The target was an ArsR family transcriptional regulator from the FCB group of bacteria, possibly a single domain of the full protein.

Target sequence: MNNSIIEEYKLHANLMKALSHTTRLFIVNELAITPRCVNDLTKMVDVDISTMSKHLSILKNADIVCGKKQGNKIYYELKMKCVLDFFNCANKIIKTK

Starting nanobody, numbered sequentially along the chain: QVQLQESGGGTVQPGGSLKLSCSAAPELFRSAHLMGWFRQAPGQEREFVAGIYRRNGNTYYADSVKGRFTISRDNAMNAVYLQMNSVKAEDTAVYYCAAILLSGGGGFPVPYFYWGQGTQVTVSS

The two are predicted to dock like this:
Amino acid sequence: MNNSIIEEYKLHANLMKALSHTTRLFIVNELAITPRCVNDLTKMVDVDISTMSKHLSILKNADIVCGKKQGNKIYYELKMKCVLDFFNCANKIIKTK
Amino acid sequence: QVQLQESGGGTVQPGGSLKLSCSAAPELFRSAHLMGWFRQAPGQEREFVAGIYRRNGNTYYADSVKGRFTISRDNAMNAVYLQMNSVKAEDTAVYYCAAILLSGGGGFPVPYFYWGQGTQVTVSS
Repeated sequence: MNNSIIEEYKLHANLMKALSHTTRLFIVNELAITPRCVNDLTKMVDVDISTMSKHLSILKNADIVCGKKQGNKIYYELKMKCVLDFFNCANKIIKTK
Repeated sequence: QVQLQESGGGTVQPGGSLKLSCSAAPELFRSAHLMGWFRQAPGQEREFVAGIYRRNGNTYYADSVKGRFTISRDNAMNAVYLQMNSVKAEDTAVYYCAAILLSGGGGFPVPYFYWGQGTQVTVSS
């Protein structure tokens, strides 16, 4: 067996890495509200379209979001909705007051 | 208690117009990240129609209604409106006013939905 014990965690680490960016966390929250295309997300965030497309690709490759064609546009939506449950769980520990 | 109340629903002929109103409790209106309209036709999932963001006033529309519907906001009345023009049979649905807050207060922001009761819009000849 060629795997070190640490290599078995690469998939999990890549998933967490995909969420570890302020813009990508914003995208997750907006997609939790409704599906959106790249242009709408770019209009909401102070980044260019190519940067937004890279963020969406990172989230898509991690199976957090998926794209669906609607007309001549691709709409992204939240696929891994349980990330919101993780955020809520973390908030119970990270007391704000 | 948080209050969202829709009004203005009814029956309208194809190609006609209708204006929906939603009044919100003042605290909810001031704090919502997004206020807007969703709709649900029989046998379908609830879908986004139009929204207006509190921070910058930007508006967003579903492609199926773009160019026909207009969302607007009245800060003095704590209200949002949906002007529905050139209505089609496909627009028949229960329309829900929604206010979406991002709860977070130092933690991770997570969307939290407040819903109105819904108002029926029926497009028929």

Every structure and every change in binding described here was computed by a predictive model, and none was measured.

Trial 1 made the substitution F108W in the binder's CDR3, and the variant was predicted to bind more loosely than its parent, the starting design. F108 had lain against a helical patch of the target formed by F87, A90, N91 and I94, with its backbone hydrogen-bonded to N91. Tryptophan kept that bond and the contact with F87, but exchanged the rest of the packing for a contact with target L25. The larger indole probably could not settle where the phenyl ring had. The substitution was dropped.

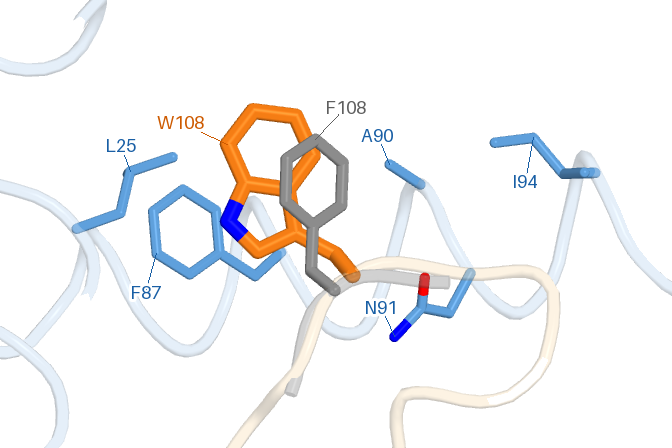
F108W beside target L25, F87, A90, N91 and I94, with the old side chain in gray, the new one in orange and the target's residues in blue. The close-ups each come from a single predicted structure, whose polar contacts are dashed; only those that persist from model to model count as bonds in the text.

Trial 2 introduced G106H in CDR3, which was computed to be about neutral for binding. The glycine had only grazed target I94 and T96, and the histidine found no lasting partner. Nearby, binder F108 lost its contact with target I94 at no evident cost. A side chain here seemed to offer little, and the parent was retained.

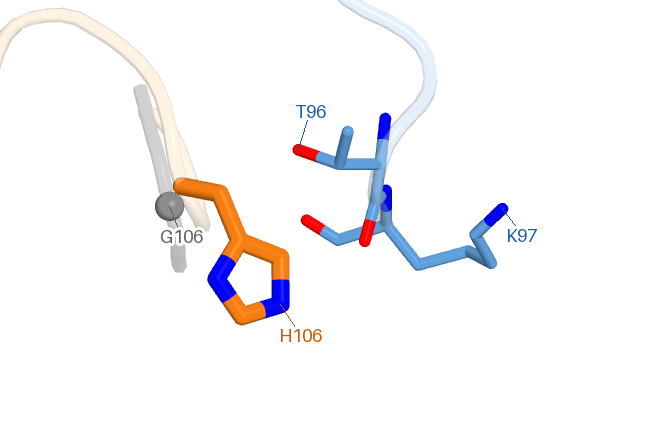
G106H with target T96 and K97.

Trial 3 combined Y60E in CDR2 with F108V in CDR3, and predicted binding worsened. Y60 had rested on target D40, K43 and M44, whereas glutamate formed a salt bridge with target R36 instead. Valine at 108 preserved the backbone bond to target N91 but packed only against F87. Binder H33 also lost its hydrogen bond to target E30, and binder Y53 its packing on E30 and M44. The new charge pair apparently did not repay the removal of two aromatic rings, although the cost could not be divided between them. Neither substitution was kept.

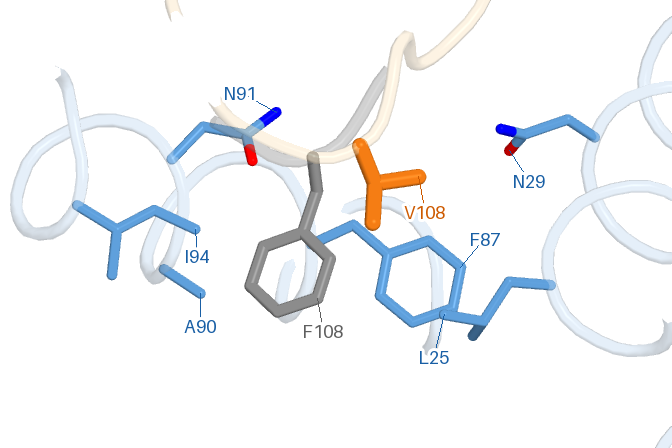
F108V with target F87, A90, N91 and I94 among the surrounding residues.

In trial 4, the sequence containing G105L and F113Y, both in CDR3, was predicted to bind more loosely. Leucine at 105 merely brushed target K95, where the glycine had made no stable contact. F113 had packed against target I33, while the tyrosine instead hydrogen-bonded to the backbone of target A32. Binder P111 gained packing on A32, and binder Y60 lost it on target K43. Trading nonpolar contact for a hydrogen bond may have been unfavorable, since polar groups must shed water to pair, but lost glycine flexibility could also have mattered. The parent stood.

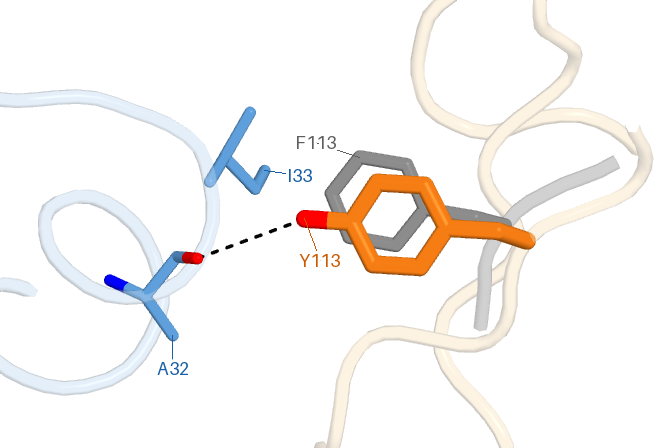
F113Y with target A32 and I33.

Trial 5 paired I100V with L101V in CDR3, a predicted improvement in binding. Valine at 100 packed against target I33 as isoleucine had, and position 101 had no lasting contact with the target before or after. Binder Y60 lost its contact with target K43. These contacts did not explain the gain, though smaller side chains may have let the loop sit more comfortably. Both substitutions were carried forward in the new parent.

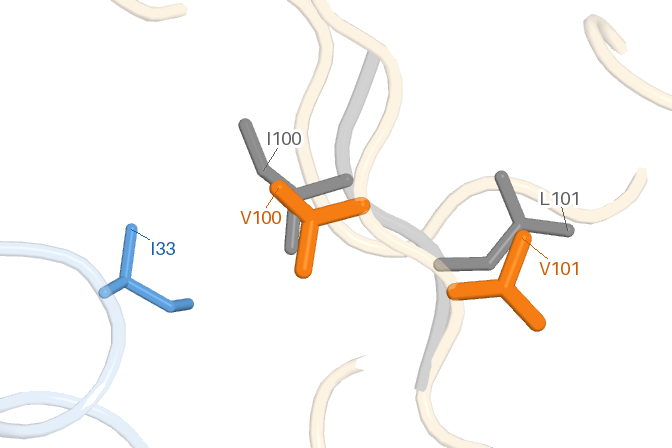
I100V and L101V with target I33.

Trial 6 placed H33Y and L34M in CDR1, and this binder was predicted to hold the target more tightly. Binder H33 had offered only a hydrogen bond to target E30. Tyrosine retained that bond and added packing against both E30 and target I33, while methionine at 34 took over the leucine's contact with I33. A ring bearing a hydroxyl suits a helix that displays a carboxylate near a branched hydrocarbon, because it can engage both. The added packing was a plausible source of the gain, but the substitutions were not tested apart. Both entered the parent.

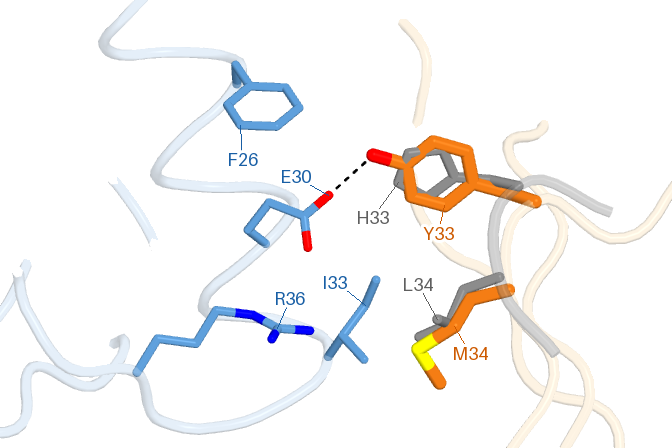
H33Y and L34M with target F26, E30, I33 and R36.

Trial 7 brought together G107Y and P111L in CDR3, which proved detrimental to predicted binding. Where G107 had only skimmed target N91 and I94, tyrosine packed on A90 and I94 and made a backbone hydrogen bond to N91. Leucine at 111 touched target N29 and I33, as proline had. Binder F108 gained contact with target F86, but binder Y33 lost its packing on target I33. The added contacts thus brought no net benefit. Glycine permits unusual backbone angles and proline restricts them, so replacing both may have disturbed the loop's shape. The pair was discarded.

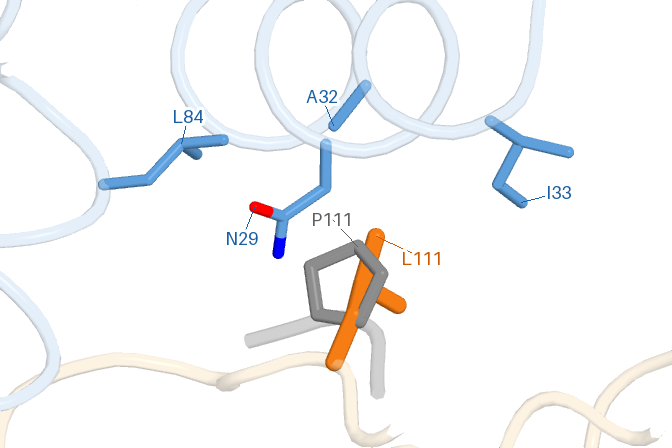
P111L with target N29, A32, I33 and L84.

Trial 8 tested Y33V in CDR1 with P111Y in CDR3, and computed binding weakened. Valine at 33 no longer engaged the target, forfeiting the hydrogen bond to E30 and the packing on E30 and I33. The tyrosine at 111 kept the proline's contacts with target N29 and I33, and it both packed against and hydrogen-bonded to E30. Binder V110 lost contact with target N88. A tyrosine reaching E30 from CDR3 was apparently no replacement for one in CDR1, or else the loss of proline carried its own cost. The parent was unchanged.

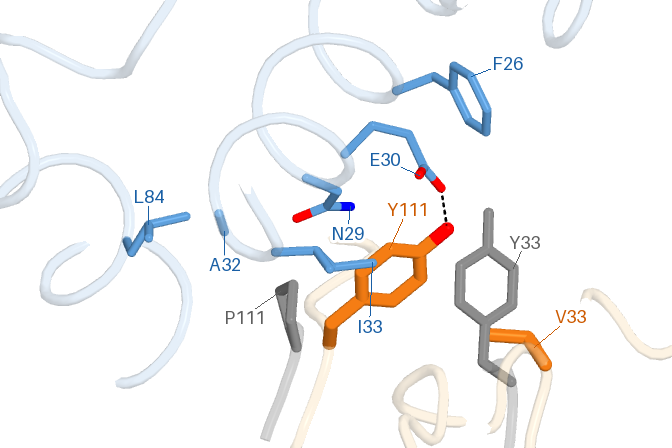
P111Y and Y33V with target N29, E30 and I33 among the nearby residues.

In trial 9, the sequence carrying Y33W in CDR1 and Y53F in CDR2 was predicted to bind far more loosely. The variant could not be placed on the target with confidence, so its contacts were unknown. In the parent, both tyrosines had hydrogen-bonded to target E30, and Y53 had also bonded to target R36 and packed on E30 and M44. The substitutions kept aromatic rings but removed both hydroxyls and enlarged position 33. Lost hydrogen bonding, crowding or both could have been responsible. Both tyrosines stayed.

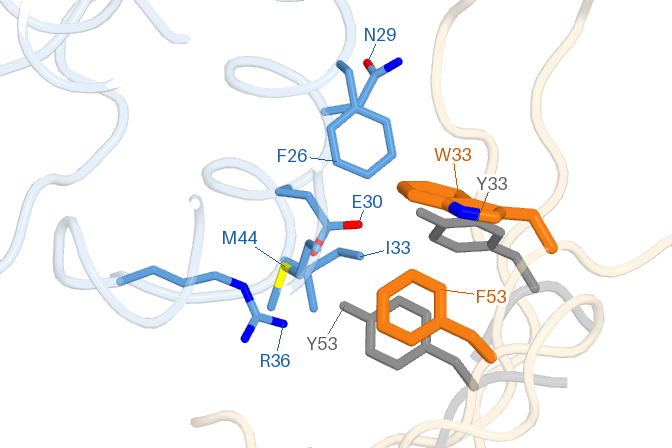
Y33W and Y53F with target E30, I33, R36 and M44 among the residues shown.

Trial 10 made S103R in CDR3, with essentially no predicted effect on binding. Serine had made only glancing contact with target N91, and arginine did no more. The long, charged side chain found no acidic partner on the target, which suggested a position at the margin of the interface. It was not adopted.

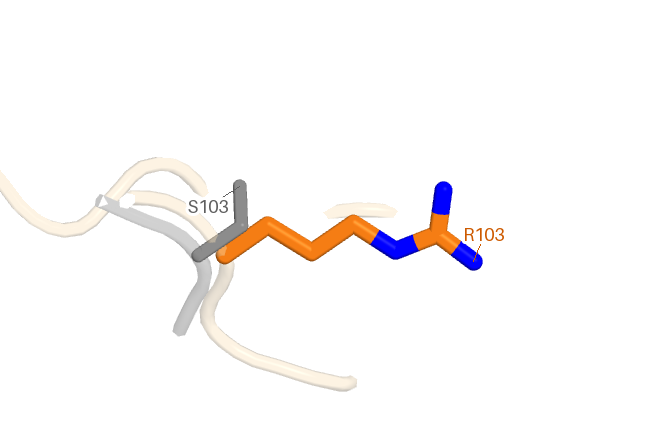
S103R, with no target residue close enough to be drawn.

Trial 11 put Y53L and Y60E into CDR2, and the variant was modelled as binding far more loosely. Leucine at 53 lost the tyrosine's hydrogen bonds to target E30 and R36 along with its packing on E30 and M44. Glutamate at 60 again paired with R36 in place of packing on target D40 and M44. Binder F108 picked up target L25, while the salt bridge from the binder's framework residue D63 to target K73 disappeared. As in trial 3, pairing with R36 did not rescue the variant, probably because a single ionic contact could not replace the broad surface and polar bonds given up. The parent was kept.

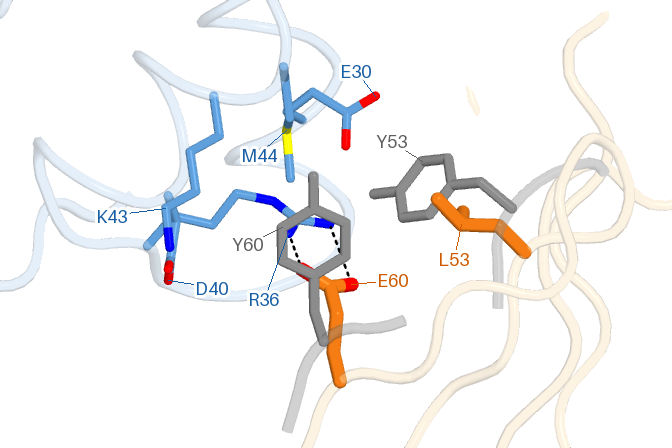
Y60E and Y53L with target E30, R36, D40, K43 and M44.

Trial 12 introduced M34D in CDR1 and G105D in CDR3, a pair that was strongly detrimental to predicted binding. No reliable arrangement of the complex emerged. Binder M34 had packed against target I33, whereas G105 had only brushed target K95. Aspartate at 34 would put a negative charge beside a hydrocarbon side chain and near the acidic target E30, a likely mismatch, though this trial alone could not assign the loss. Neither substitution was retained.

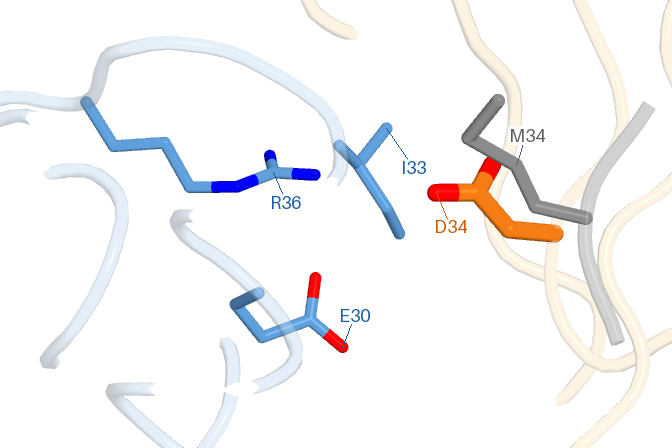
M34D with target E30, I33 and R36.

Trial 13 joined V101R to G105D in CDR3, and predicted binding held about level. Arginine at 101, like valine, made no lasting contact with the target. Aspartate at 105 packed against target K95 without forming a salt bridge. Binder P111 gained contact with target A32, and binder P109 lost its backbone hydrogen bond to target N29. The tolerance of G105D here pointed to M34D as the likelier cause of the loss in trial 12, although the different partners left this an inference. The parent remained as it was.

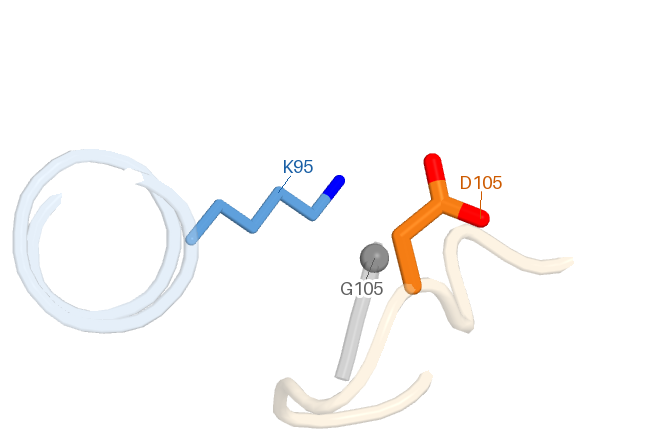
G105D with target K95.

In trial 14, the sequence containing Y60F in CDR2 and V110H in CDR3 was expected to bind more loosely, according to the model. Phenylalanine at 60 kept the packing on target D40 and M44 and added K43. V110 had lain against target L84, F87 and N88, and histidine lost F87 while hydrogen-bonding to the backbone of L84. The neighboring prolines rearranged their contacts: binder P109 exchanged its backbone bond to target N29 for packing on L25, N29 and F87, and binder P111 lost N29. A polar ring may have fitted this largely nonpolar patch poorly, but a cost from the missing hydroxyl at 60 could not be excluded. The pair was set aside.

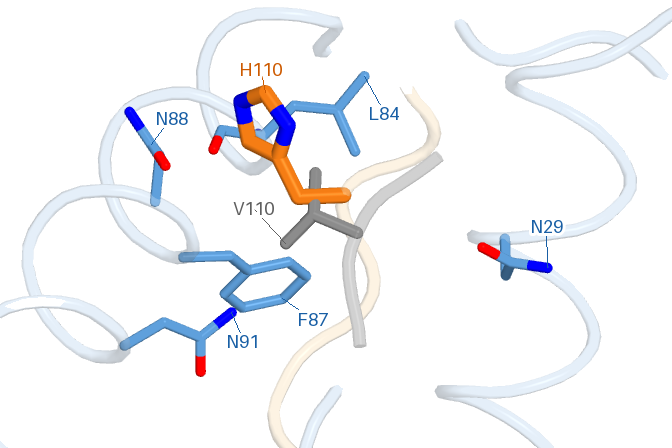
V110H with target N29, L84, F87, N88 and N91.

Trial 15 made the single substitution P109L in CDR3, and it improved predicted binding. Leucine kept the proline's backbone hydrogen bond to target N29 and acquired no new contact, so the gain belonged to this substitution without being explained by its contacts. Removing the proline ring may have let the backbone relax between binder F108 and V110, both of which packed on target F87. The variant became the parent.

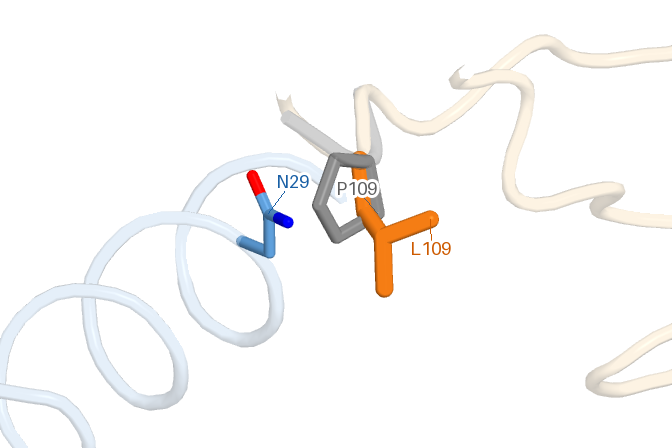
P109L with target N29.

Trial 16 combined Y60A in CDR2 with P111L in CDR3, and the resulting binder was predicted to grip the target more loosely. Alanine gave up the packing on target D40 and M44 and only grazed R36. Leucine at 111 touched target I33 as well as N29. As in trial 7, which shared P111L, binder F108 gained target F86 while binder Y33 lost target I33, hinting that the leucine displaced Y33 from that residue. The salt bridge between binder D63 and target K73 was also lost. Either substitution could have contributed, and neither was kept.

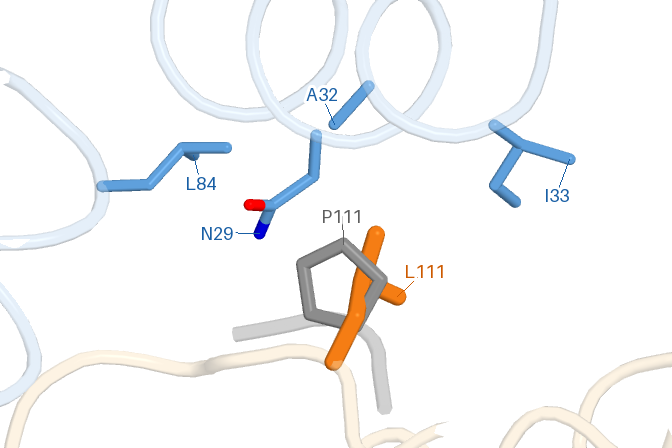
P111L with target N29, A32, I33 and L84.

Trial 17 introduced S103H in CDR3, which was roughly neutral for predicted binding. The serine's faint contact with target N91 vanished, and histidine established nothing stable in its place. Together with the arginine of trial 10, this suggested that position 103 accepted quite different side chains because it contributed little to recognition. Serine was retained.

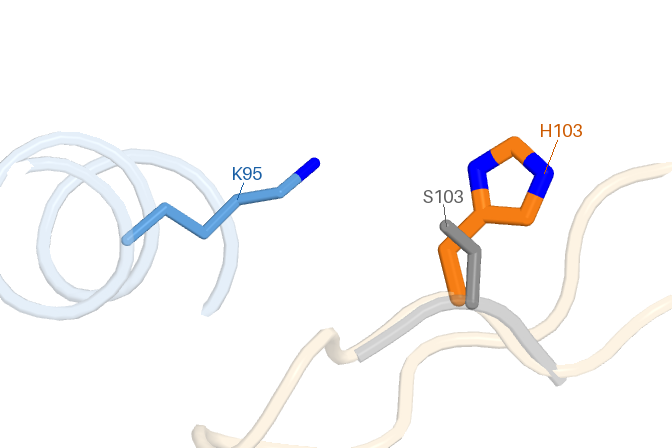
S103H with target K95.

Trial 18 paired Y60V in CDR2 with V110I in CDR3, and computed binding worsened sharply. Valine at 60 packed on target R36 instead of D40 and M44, while isoleucine at 110 touched the same F87 and N88 as valine had. The visible change implicated position 60, where a short, branched side chain presumably could not span the tyrosine's surface. The contacts did not explain why the loss was so large, however, and crowding by the extra carbon at 110 remained possible. The parent was left in place.

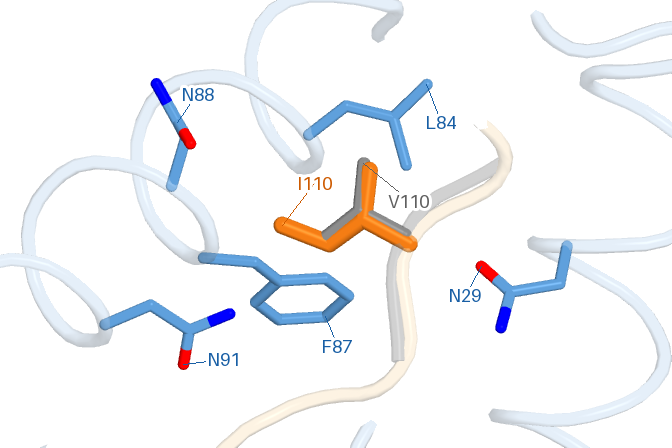
V110I with target N29, L84, F87, N88 and N91.

In trial 19, the sequence bearing V100L and L109W in CDR3 was predicted to bind far more loosely. Leucine at 100 still packed on target I33, and tryptophan at 109 kept the backbone bond to target N29. The only contact lost was that of binder Y33 with target I33, which seemed too little to account for the decline. Both side chains had grown without gaining a partner, so crowding around I33 or strain in the loop was a reasonable guess. Both substitutions were rejected.

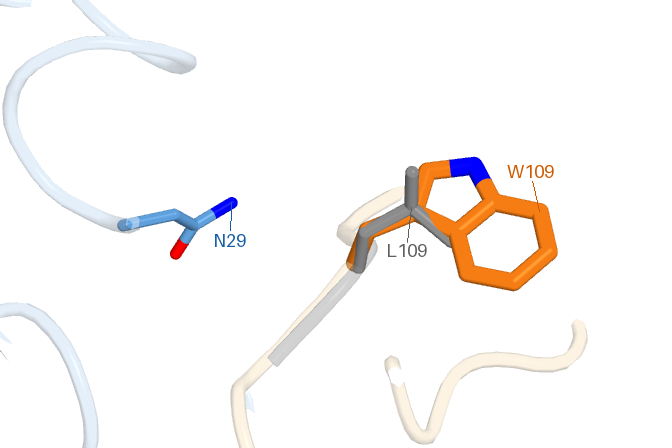
L109W with target N29.

The best design overall was the one from trial 15, which carried H33Y, L34M, I100V, L101V and P109L. It was predicted to bind far better than the starting nanobody, and its interface was modelled with confidence.

Final sequence: QVQLQESGGGTVQPGGSLKLSCSAAPELFRSAYMMGWFRQAPGQEREFVAGIYRRNGNTYYADSVKGRFTISRDNAMNAVYLQMNSVKAEDTAVYYCAAVVLSGGGGFLVPYFYWGQGTQVTVSS

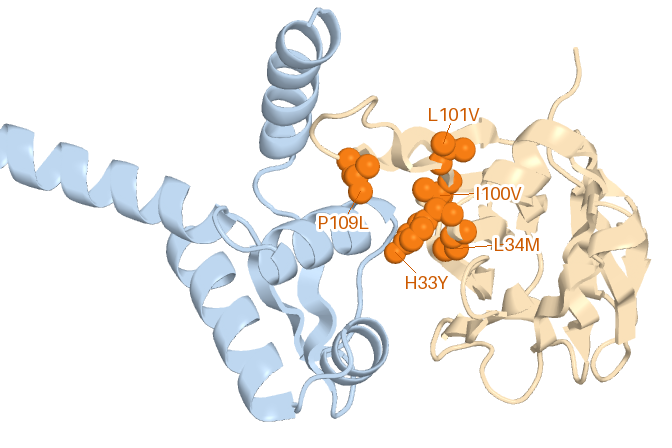
The whole final complex, with the target in pale blue, the binder in pale orange and the side chains that differ from the start as orange spheres.

The predictions favored a binder that met target E30 and R36 with tyrosine hydroxyls and surrounded target I33 with nonpolar surface. Binder Y33 and Y53 supplied the hydrogen bonds, while M34, V100, F113 and the ring of Y33 enclosed I33. Y60 was favored for covering target D40 and M44, though its replacements were always tested alongside another substitution. The framework also took part throughout, with binder F48 on target T34 and binder D63 reaching target K73 and Y75. Binder K66 lay near the like charge of K73, but neither it nor those framework positions were varied.

On the target helix bearing F87, N88, A90, N91 and I94, the predictions favored phenylalanine at binder position 108 and valine at 110, with leucine between them and proline at 111. The backbones of 108 and 109 were hydrogen-bonded to target N91 and N29, respectively. Positions 101, 103, 105 and 106 appeared peripheral and accepted some polar or charged side chains without benefit. The changes to avoid, with the caution that most were seen only in pairs, were removing the tyrosines, placing an acid at 34, trading the ring at 60 for a salt bridge, replacing P111, and adding bulk at 100 or at 107 through 110 beyond that of the final design. In these models, well-fitted side chains appeared to matter more than additional contacts.